Recognition of a cyanobacterial phosphatase by a helical minibinder

The target was a phosphatase from Cyanophyceae, possibly a single domain of the full protein. Its site combined a largely nonpolar helical surface with neighbouring loops bearing polar and acidic groups.

Target sequence: MTQIKDFLQISDSISTAGQPTTREFLAIKDSGHQTVINLALIDSPGALTDESQIVQALGLDYVHIPVQWEAPRPQDALRFFEVMNQHQDETIFIHCAANKRVAAFVFLYRVLCLGDDRALALAALHQIWEPNPVWQRFINAMLQEFYPRKAPSF

Starting binder, 93 residues: SEEEREKAKEKLKELLKQLKELEKELPDFDPNDPEDRRRWKKILAKLRYQIIKENREVEPENEEEREYFRKMFEKLYNLIGEVQKKVEELIKQ

Folding the sequences together gives this model.
Amino acid sequence: MTQIKDFLQISDSISTAGQPTTREFLAIKDSGHQTVINLALIDSPGALTDESQIVQALGLDYVHIPVQWEAPRPQDALRFFEVMNQHQDETIFIHCAANKRVAAFVFLYRVLCLGDDRALALAALHQIWEPNPVWQRFINAMLQEFYPRKAPSF
Amino acid sequence: SEEEREKAKEKLKELLKQLKELEKELPDFDPNDPEDRRRWKKILAKLRYQIIKENREVEPENEEEREYFRKMFEKLYNLIGEVQKKVEELIKQ
């Protein structure tokens, strides 16, 4: 499991990574995961065309929420939150190409839906990357719009 | 449309009612029972998602509606935050 590209375990029930190989999905199943969530684009270089078929043939649930690298959308995050909540009793594996989109979405889920401590959630995000300006603006907008303790004044 | 905004107002009132009922159930919460902790975490995560979704989807038409929804979402976020804080305090004891 830890050999998978950009792997990070968030909790006993949530593991994240970059793009697994076909063989690595067997290891994901054997580790007790029940659902795979893919945030990568279907047509990106390196994407497995038959990933849904591979995962489902192993007896795992598969959810694909393609997230545009240059333009993440609030609707994508809301769908991700919905799926995470629906599978909360399971061990879940979440991936994209390099774990960057996943790390951002998992950060938002932990803060907005689970109410986890923001500093701890942020530290986990920063183990993968410090978001670029596009992704930082997206994260900040989600936090301000959907957790409005304080809005900036202009 | 006006029908959609009235539906949203009713949904938010129902969410507020659910949160108040959840707060009334708090004395029955057993912080030493892992199943009860999971149940409460699941309920709170679902309610937070529903509040976030409604906040994203509502489209106020005028200043009166914007103020109504702003106040309602403030109440919802404050109440669910208070409930979660109380749950966390009970777990720490």
């Amino acid at each position: 499991m830890t050999q998978i590209k950009d792997f990070l375990q968030i909790s006993d029930s949530i593991s994240t990574a970059g793009q697994p190989t076909t063989r690595e999905f067997l290891a994901i199943k054997d580790s007790g995961h029940q659902t795979v969530i893919n945030l990568a684009l279907i047509d990106s270089p390196g994407a497995l065309t038959d990933e849904s078929q591979i995962v489902q043939a192993l007896g795992l649930d598969y959810v694909h929420i393609p997230v545009q690298w240059e333009a993440p959308r609030p609707q994508d995050a809301l769908r991700f939150f919905e799926v995470m909540n629906q599978h909360q009793d399971e061990t879940i594996f979440i991936h994209c190409a390099a774990n960057k989109r996943v790390a951002a979405f998992v950060f938002l889920y932990r803060v907005l839906c689970l109410g986890d401590d923001r500093a701890l959630a942020l530290a986990a995000l920063h183990q993968i990357w410090e978001p670029n300006p596009v992704w930082q603006r997206f994260i900040n907008a989600m936090l301000q719009e959907f957790y409005p303790r304080k809005a900036p004044s202009f | 449309s006006e029908e959609e905004r009235e539906k949203a107002k009713e949904k938010l009132k129902e969410l507020l009612k659910q949160l108040k009922e959840l707060e009334k159930e708090l004395p029955d919460f057993d912080p030493n029972d892992p199943e009860d902790r999971r149940r409460w975490k699941k309920i709170l995560a679902k309610l937070r998602y529903q509040i976030i979704k409604e906040n994203r989807e509502v489209e106020p038409e005028n200043e009166e509606e914007r103020e109504y929804f702003r106040k309602m979402f403030e109440k919802l976020y404050n109440l669910i935050g208070e409930v979660q804080k109380k749950v966390e305090e009970l777990i720490k004891q």

All complexes described here were modelled, and every binding outcome is a prediction drawn from those models.

The binder's second helix supplied most of the starting interface. Its Y49, I52 and R56 covered a patch formed by target P74, L78, F81, L112 and F146, while its K41, K42, A45 and R48 lay toward target N85, Q88, D89, C113 and L114. From the third helix, Y77 and Q84 hydrogen-bonded to the target backbone. Each variant was made from the best design so far, the incumbent, and compared with it.

The variant K42Y+R48W was predicted to be severely damaging. In the incumbent, binder K42 rested against target Q88 and formed a salt bridge with D89, while binder R48 lay against target C113. With aromatic rings replacing both positive side chains, the binder could not be placed reliably, and this variant could not separate the two effects.

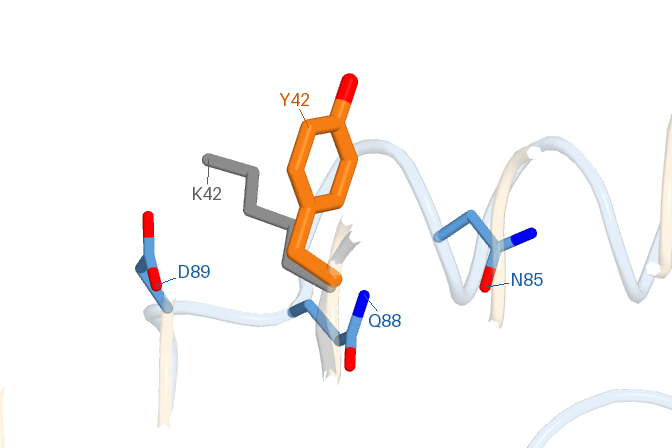
K42Y is overlaid on the earlier design's pose, with the old side chain gray, the new one orange, and target N85, Q88 and D89 blue. Here and below, any dashes link polar atoms that lie close in one sampled model; a bond that most other predictions lack is treated as absent in the text.

Y49H+I52V was far inferior by the score. Binder Y49 had covered target L78, F81 and E82, and binder I52 had met target L112 and F146. Both replacements were smaller, so lost nonpolar packing was a plausible cause, although the modelled complex was too uncertain to confirm it.

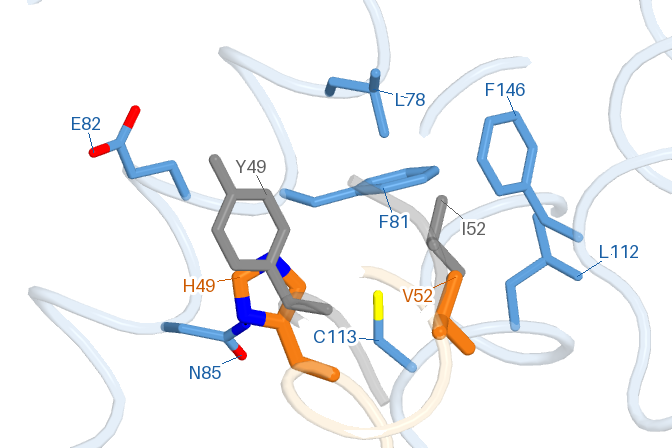
Y49H+I52V is shown with target L78, F81, E82, L112 and F146.

K46D, in the second helix, was predicted to be tolerated, with no gain, and was not kept. The lysine had only grazed target N85, and the aspartate similarly brushed N85 and Q88. Binder K42 lost its salt bridge to target D89 without evident cost, suggesting that this pairing was dispensable.

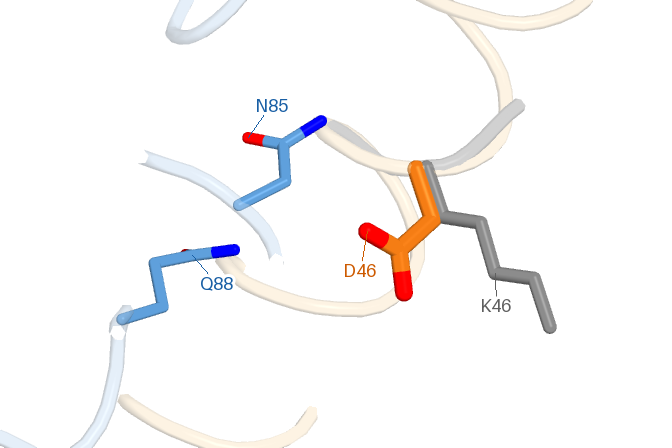
K46D is shown beside target N85 and Q88.

The score placed A45S+Q84M below the incumbent. The backbone of binder A45 had hydrogen-bonded to target N85, and binder Q84 had bonded to the backbone of target L114 while touching G115. A methionine side chain cannot donate such a bond, but the variant had no dependable pose, and neither edit could be blamed alone.

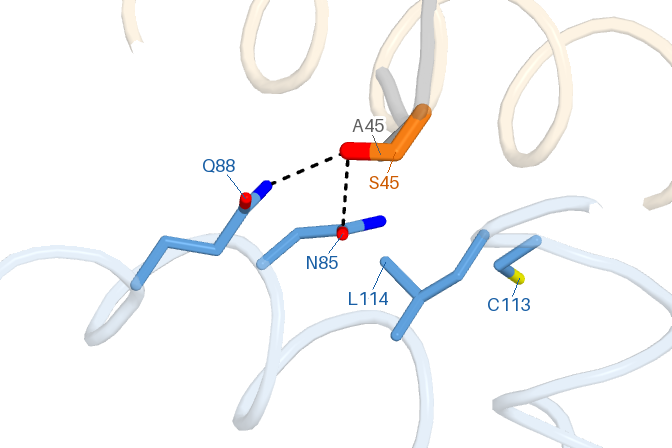
A45S is shown among target N85, Q88, C113 and L114.

R48K was predicted to be highly damaging. Lysine preserved the positive charge, yet the binder no longer took up a well-defined position. The arginine's contact with target C113 did not explain so large an effect.

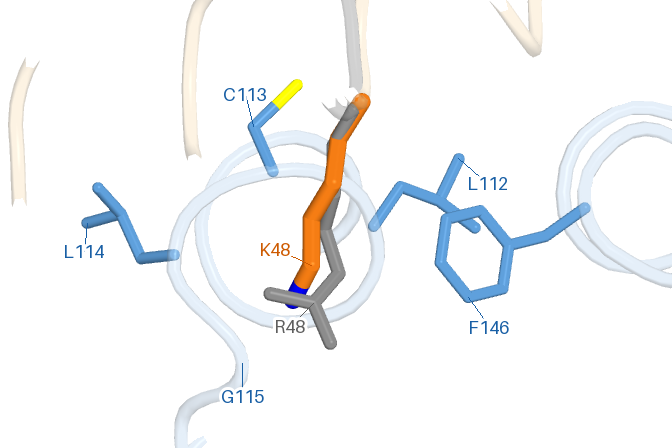
R48K is shown with target L112, C113, L114, G115 and F146.

K42Y alone was far inferior by the score and gave no trustworthy arrangement of the complex. It was therefore sufficient for a large loss without R48W. Since the salt bridge to target D89 had vanished harmlessly in the K46D variant, the trouble may have lain in fitting a rigid ring beside target Q88.

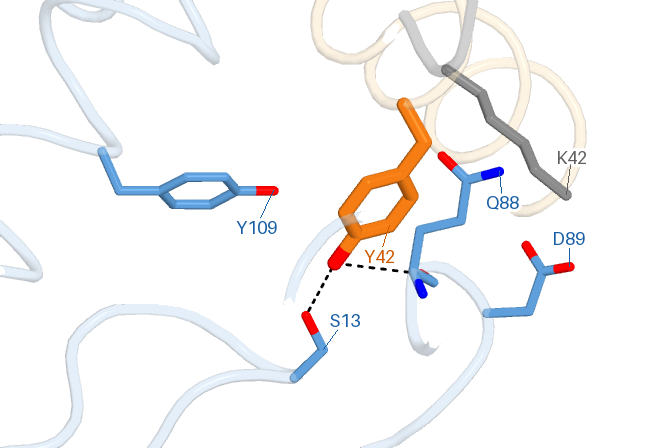
K42Y is shown with target S13, Q88, D89 and Y109.

Q84W, in the third helix, was predicted to be severely damaging. The glutamine had lain close to the main chain of target L114 and G115, hydrogen-bonding to the former. An indole may have been too bulky there, though its contacts could not be assigned with confidence.

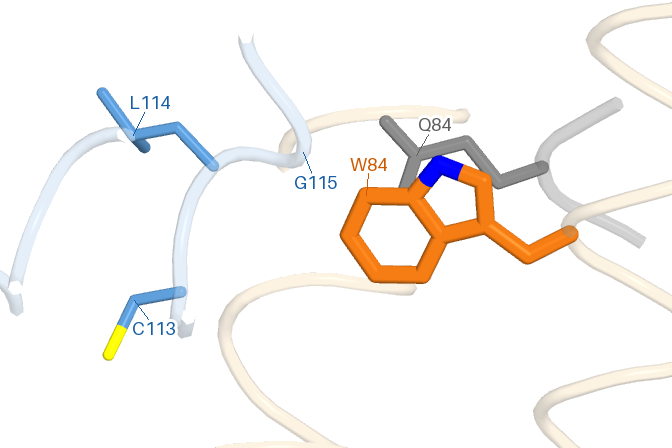
Q84W is shown beside target C113, L114 and G115.

A45H was inferior by the score. Where alanine had offered a backbone hydrogen bond to target N85, histidine touched N85, Q88, Y109, C113 and L114 and hydrogen-bonded to Q88 and Y109. Binder R48, I52 and Q84 also gained contacts. These additions did not account for the decline, which perhaps reflected the cost of crowding or burying a polar ring.

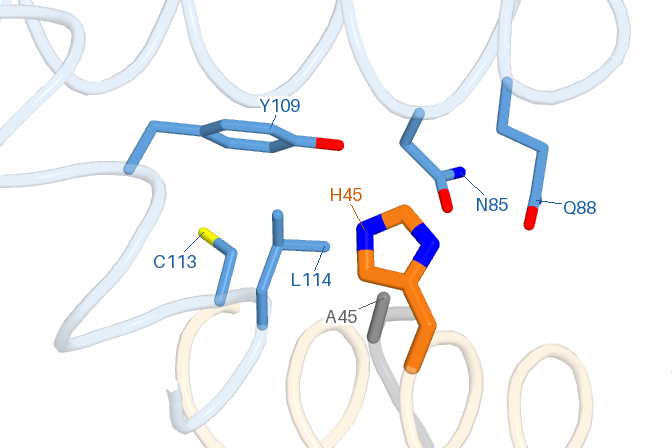
A45H is shown among target N85, Q88, Y109, C113 and L114.

R56Y was predicted to be advantageous and became the incumbent. Like the arginine, this second-helix tyrosine lay against target P74, L78 and F146, and it added a hydrogen bond to Q75. An aromatic ring probably suited those nonpolar neighbours better than a charged group did, while still offering a polar tip.

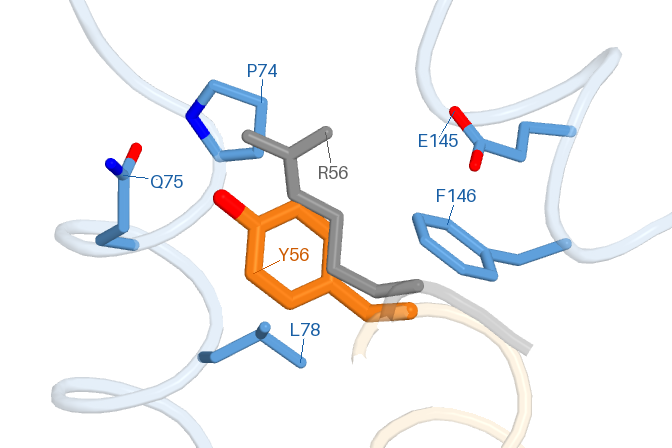
R56Y is shown with target P74, Q75, L78 and F146.

On that background, Y49R+N55P was far inferior by the score. Binder Y49 had packed against target L78, F81 and E82, and binder N55 had touched target F146 and bonded to the backbone of E145. No reliable pose emerged. Either a charge on the nonpolar patch or a proline within the second helix could have been responsible.

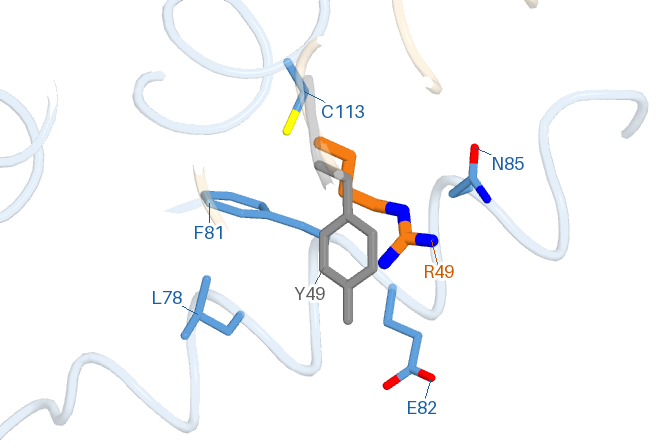
Y49R is shown with target L78, F81, E82 and N85.

R48N was superior by the score and was carried forward with R56Y. Arginine had simply leaned on target C113, whereas asparagine packed against L112 and C113 and hydrogen-bonded to the backbone of both. Binder A45 gained a main-chain bond with target C113, and binder K41 gained a bond to the backbone of target L114 and a salt bridge with D116. The short amide appeared to match the exposed backbone and let the helix settle against it.

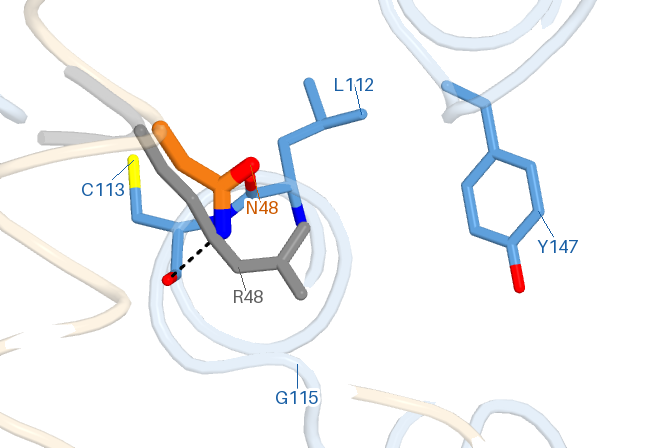
R48N is shown with target L112, C113, G115 and Y147.

Y49F was predicted to be tolerated, leaving the incumbent in place. The tyrosine by then touched target F81 and E82, and phenylalanine kept both and also reached L78. Elsewhere, binder K41 lost its bond to target L114, and binder K92 lost a salt bridge with target D117. The hydroxyl seemed to contribute little overall.

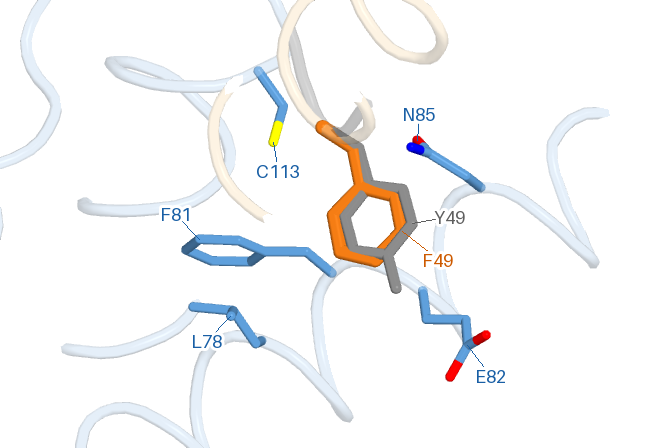
Y49F is shown with target L78, F81, E82, N85 and C113.

Q84W, now made alongside R48N and R56Y, was predicted to be strongly damaging. Glutamine had touched target G115; tryptophan reached L114 as well, and binder Y77 gained contact with target K150. However, the main-chain bond from binder A45 to target C113 disappeared, as did the packing of binder N48 on target L112 and the bridge from binder K92 to target D117. The large ring may have levered these regions apart.

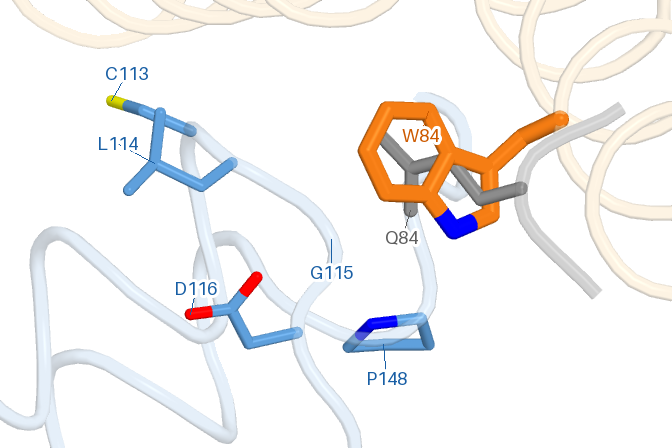
Q84W is shown with target L114, G115, D116 and P148.

Y49F+N55H was superior by the score, and both edits entered the incumbent. Phenylalanine again added target L78 to its contacts. Binder N55 had by this stage touched only target F146, whereas histidine packed against E145 and F146 and hydrogen-bonded to E145. Because Y49F alone had been neutral on the same background, the gain probably came from histidine, either independently or together with the phenylalanine.

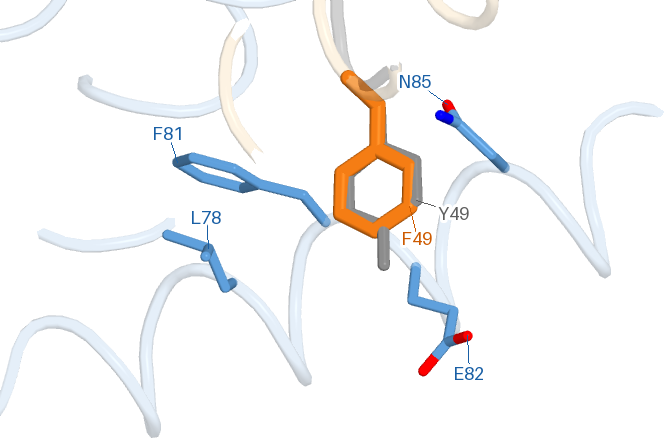
Y49F is shown beside target L78, F81, E82 and N85.

R66I was level with the incumbent by the score and was not adopted. Neither residue at this third-helix position made a lasting contact with the target, which fitted the lack of change.

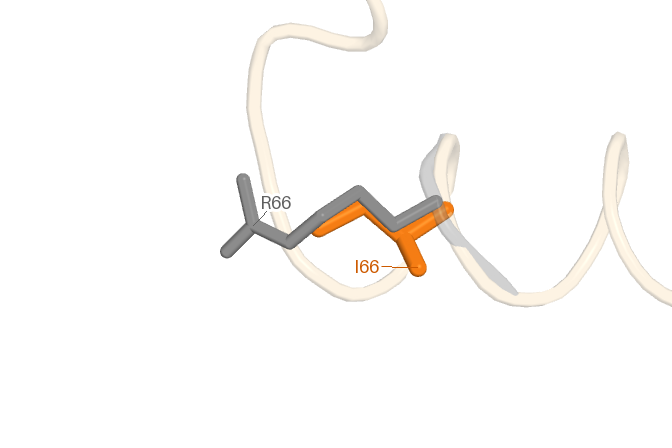
R66I is shown with no target residue near enough to be drawn.

K92R, near the end of the third helix, was predicted to be tolerated but was not retained. Lysine had packed against target D117 and formed a salt bridge with it, and arginine kept only the bridge. Either positive side chain seemed adequate beside this acidic loop.

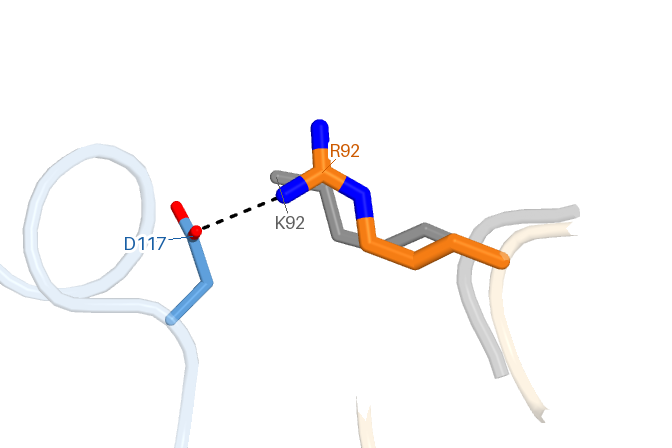
K92R is shown with target D117.

N48L was predicted to be damaging. Leucine still touched target C113 but gave up the packing on L112 and both backbone hydrogen bonds. The bonds from binder K41 to target G115 and from binder A45 to target C113 also went, and relief of a close approach between acidic binder E88 and target D116 did not compensate. As the two side chains are similar in size, the amide's hydrogen bonding was probably what mattered.

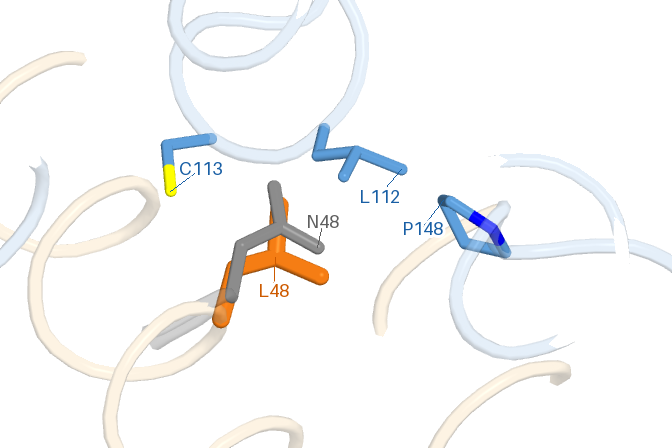
N48L is shown with target L112, C113 and P148.

R38K, in the second helix, made little difference to the score, and the incumbent stood. Neither side chain engaged the target persistently, and the loss of packing between binder E88 and target D116 carried no apparent penalty.

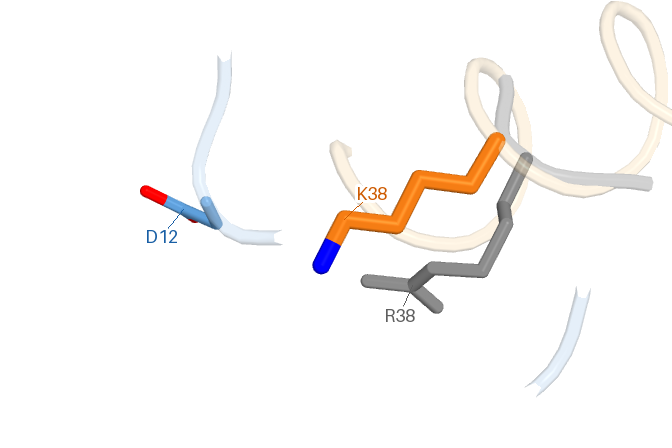
R38K is shown with target D12.

The best design overall was R48N+Y49F+N55H+R56Y, which was far superior to the start by the score and had a confidently predicted interface.

Final binder sequence: SEEEREKAKEKLKELLKQLKELEKELPDFDPNDPEDRRRWKKILAKLNFQIIKEHYEVEPENEEEREYFRKMFEKLYNLIGEVQKKVEELIKQ

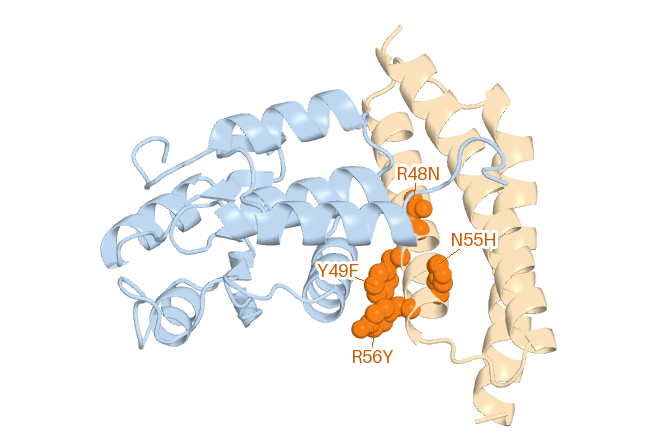
The whole final complex is shown with the target pale blue, the binder pale orange and the side chains that differ from the start as orange spheres.

The predictions favored a binder that covered the target's nonpolar patch and hydrogen-bonded to the backbone beside it. On the patch, this meant phenylalanine or tyrosine at binder position 49, the retained isoleucine at 52 and tyrosine at 56, with histidine at 55 reaching target E145. Along target L112 to G115, it meant asparagine at binder position 48, a small alanine at 45 and glutamine at 84. Positive side chains at binder positions 41, 42 and 92 faced target D116, D89 and D117, respectively.

The predictions disfavored large rings at binder positions 42, 45 and 84, even where they added contacts, and lysine or leucine at 48. Shrinking 49 and 52 together was also costly, as was pairing arginine at 49 with proline at 55. The peripheral binder positions 38, 46 and 66 accepted the edits tried without predicted gain or loss.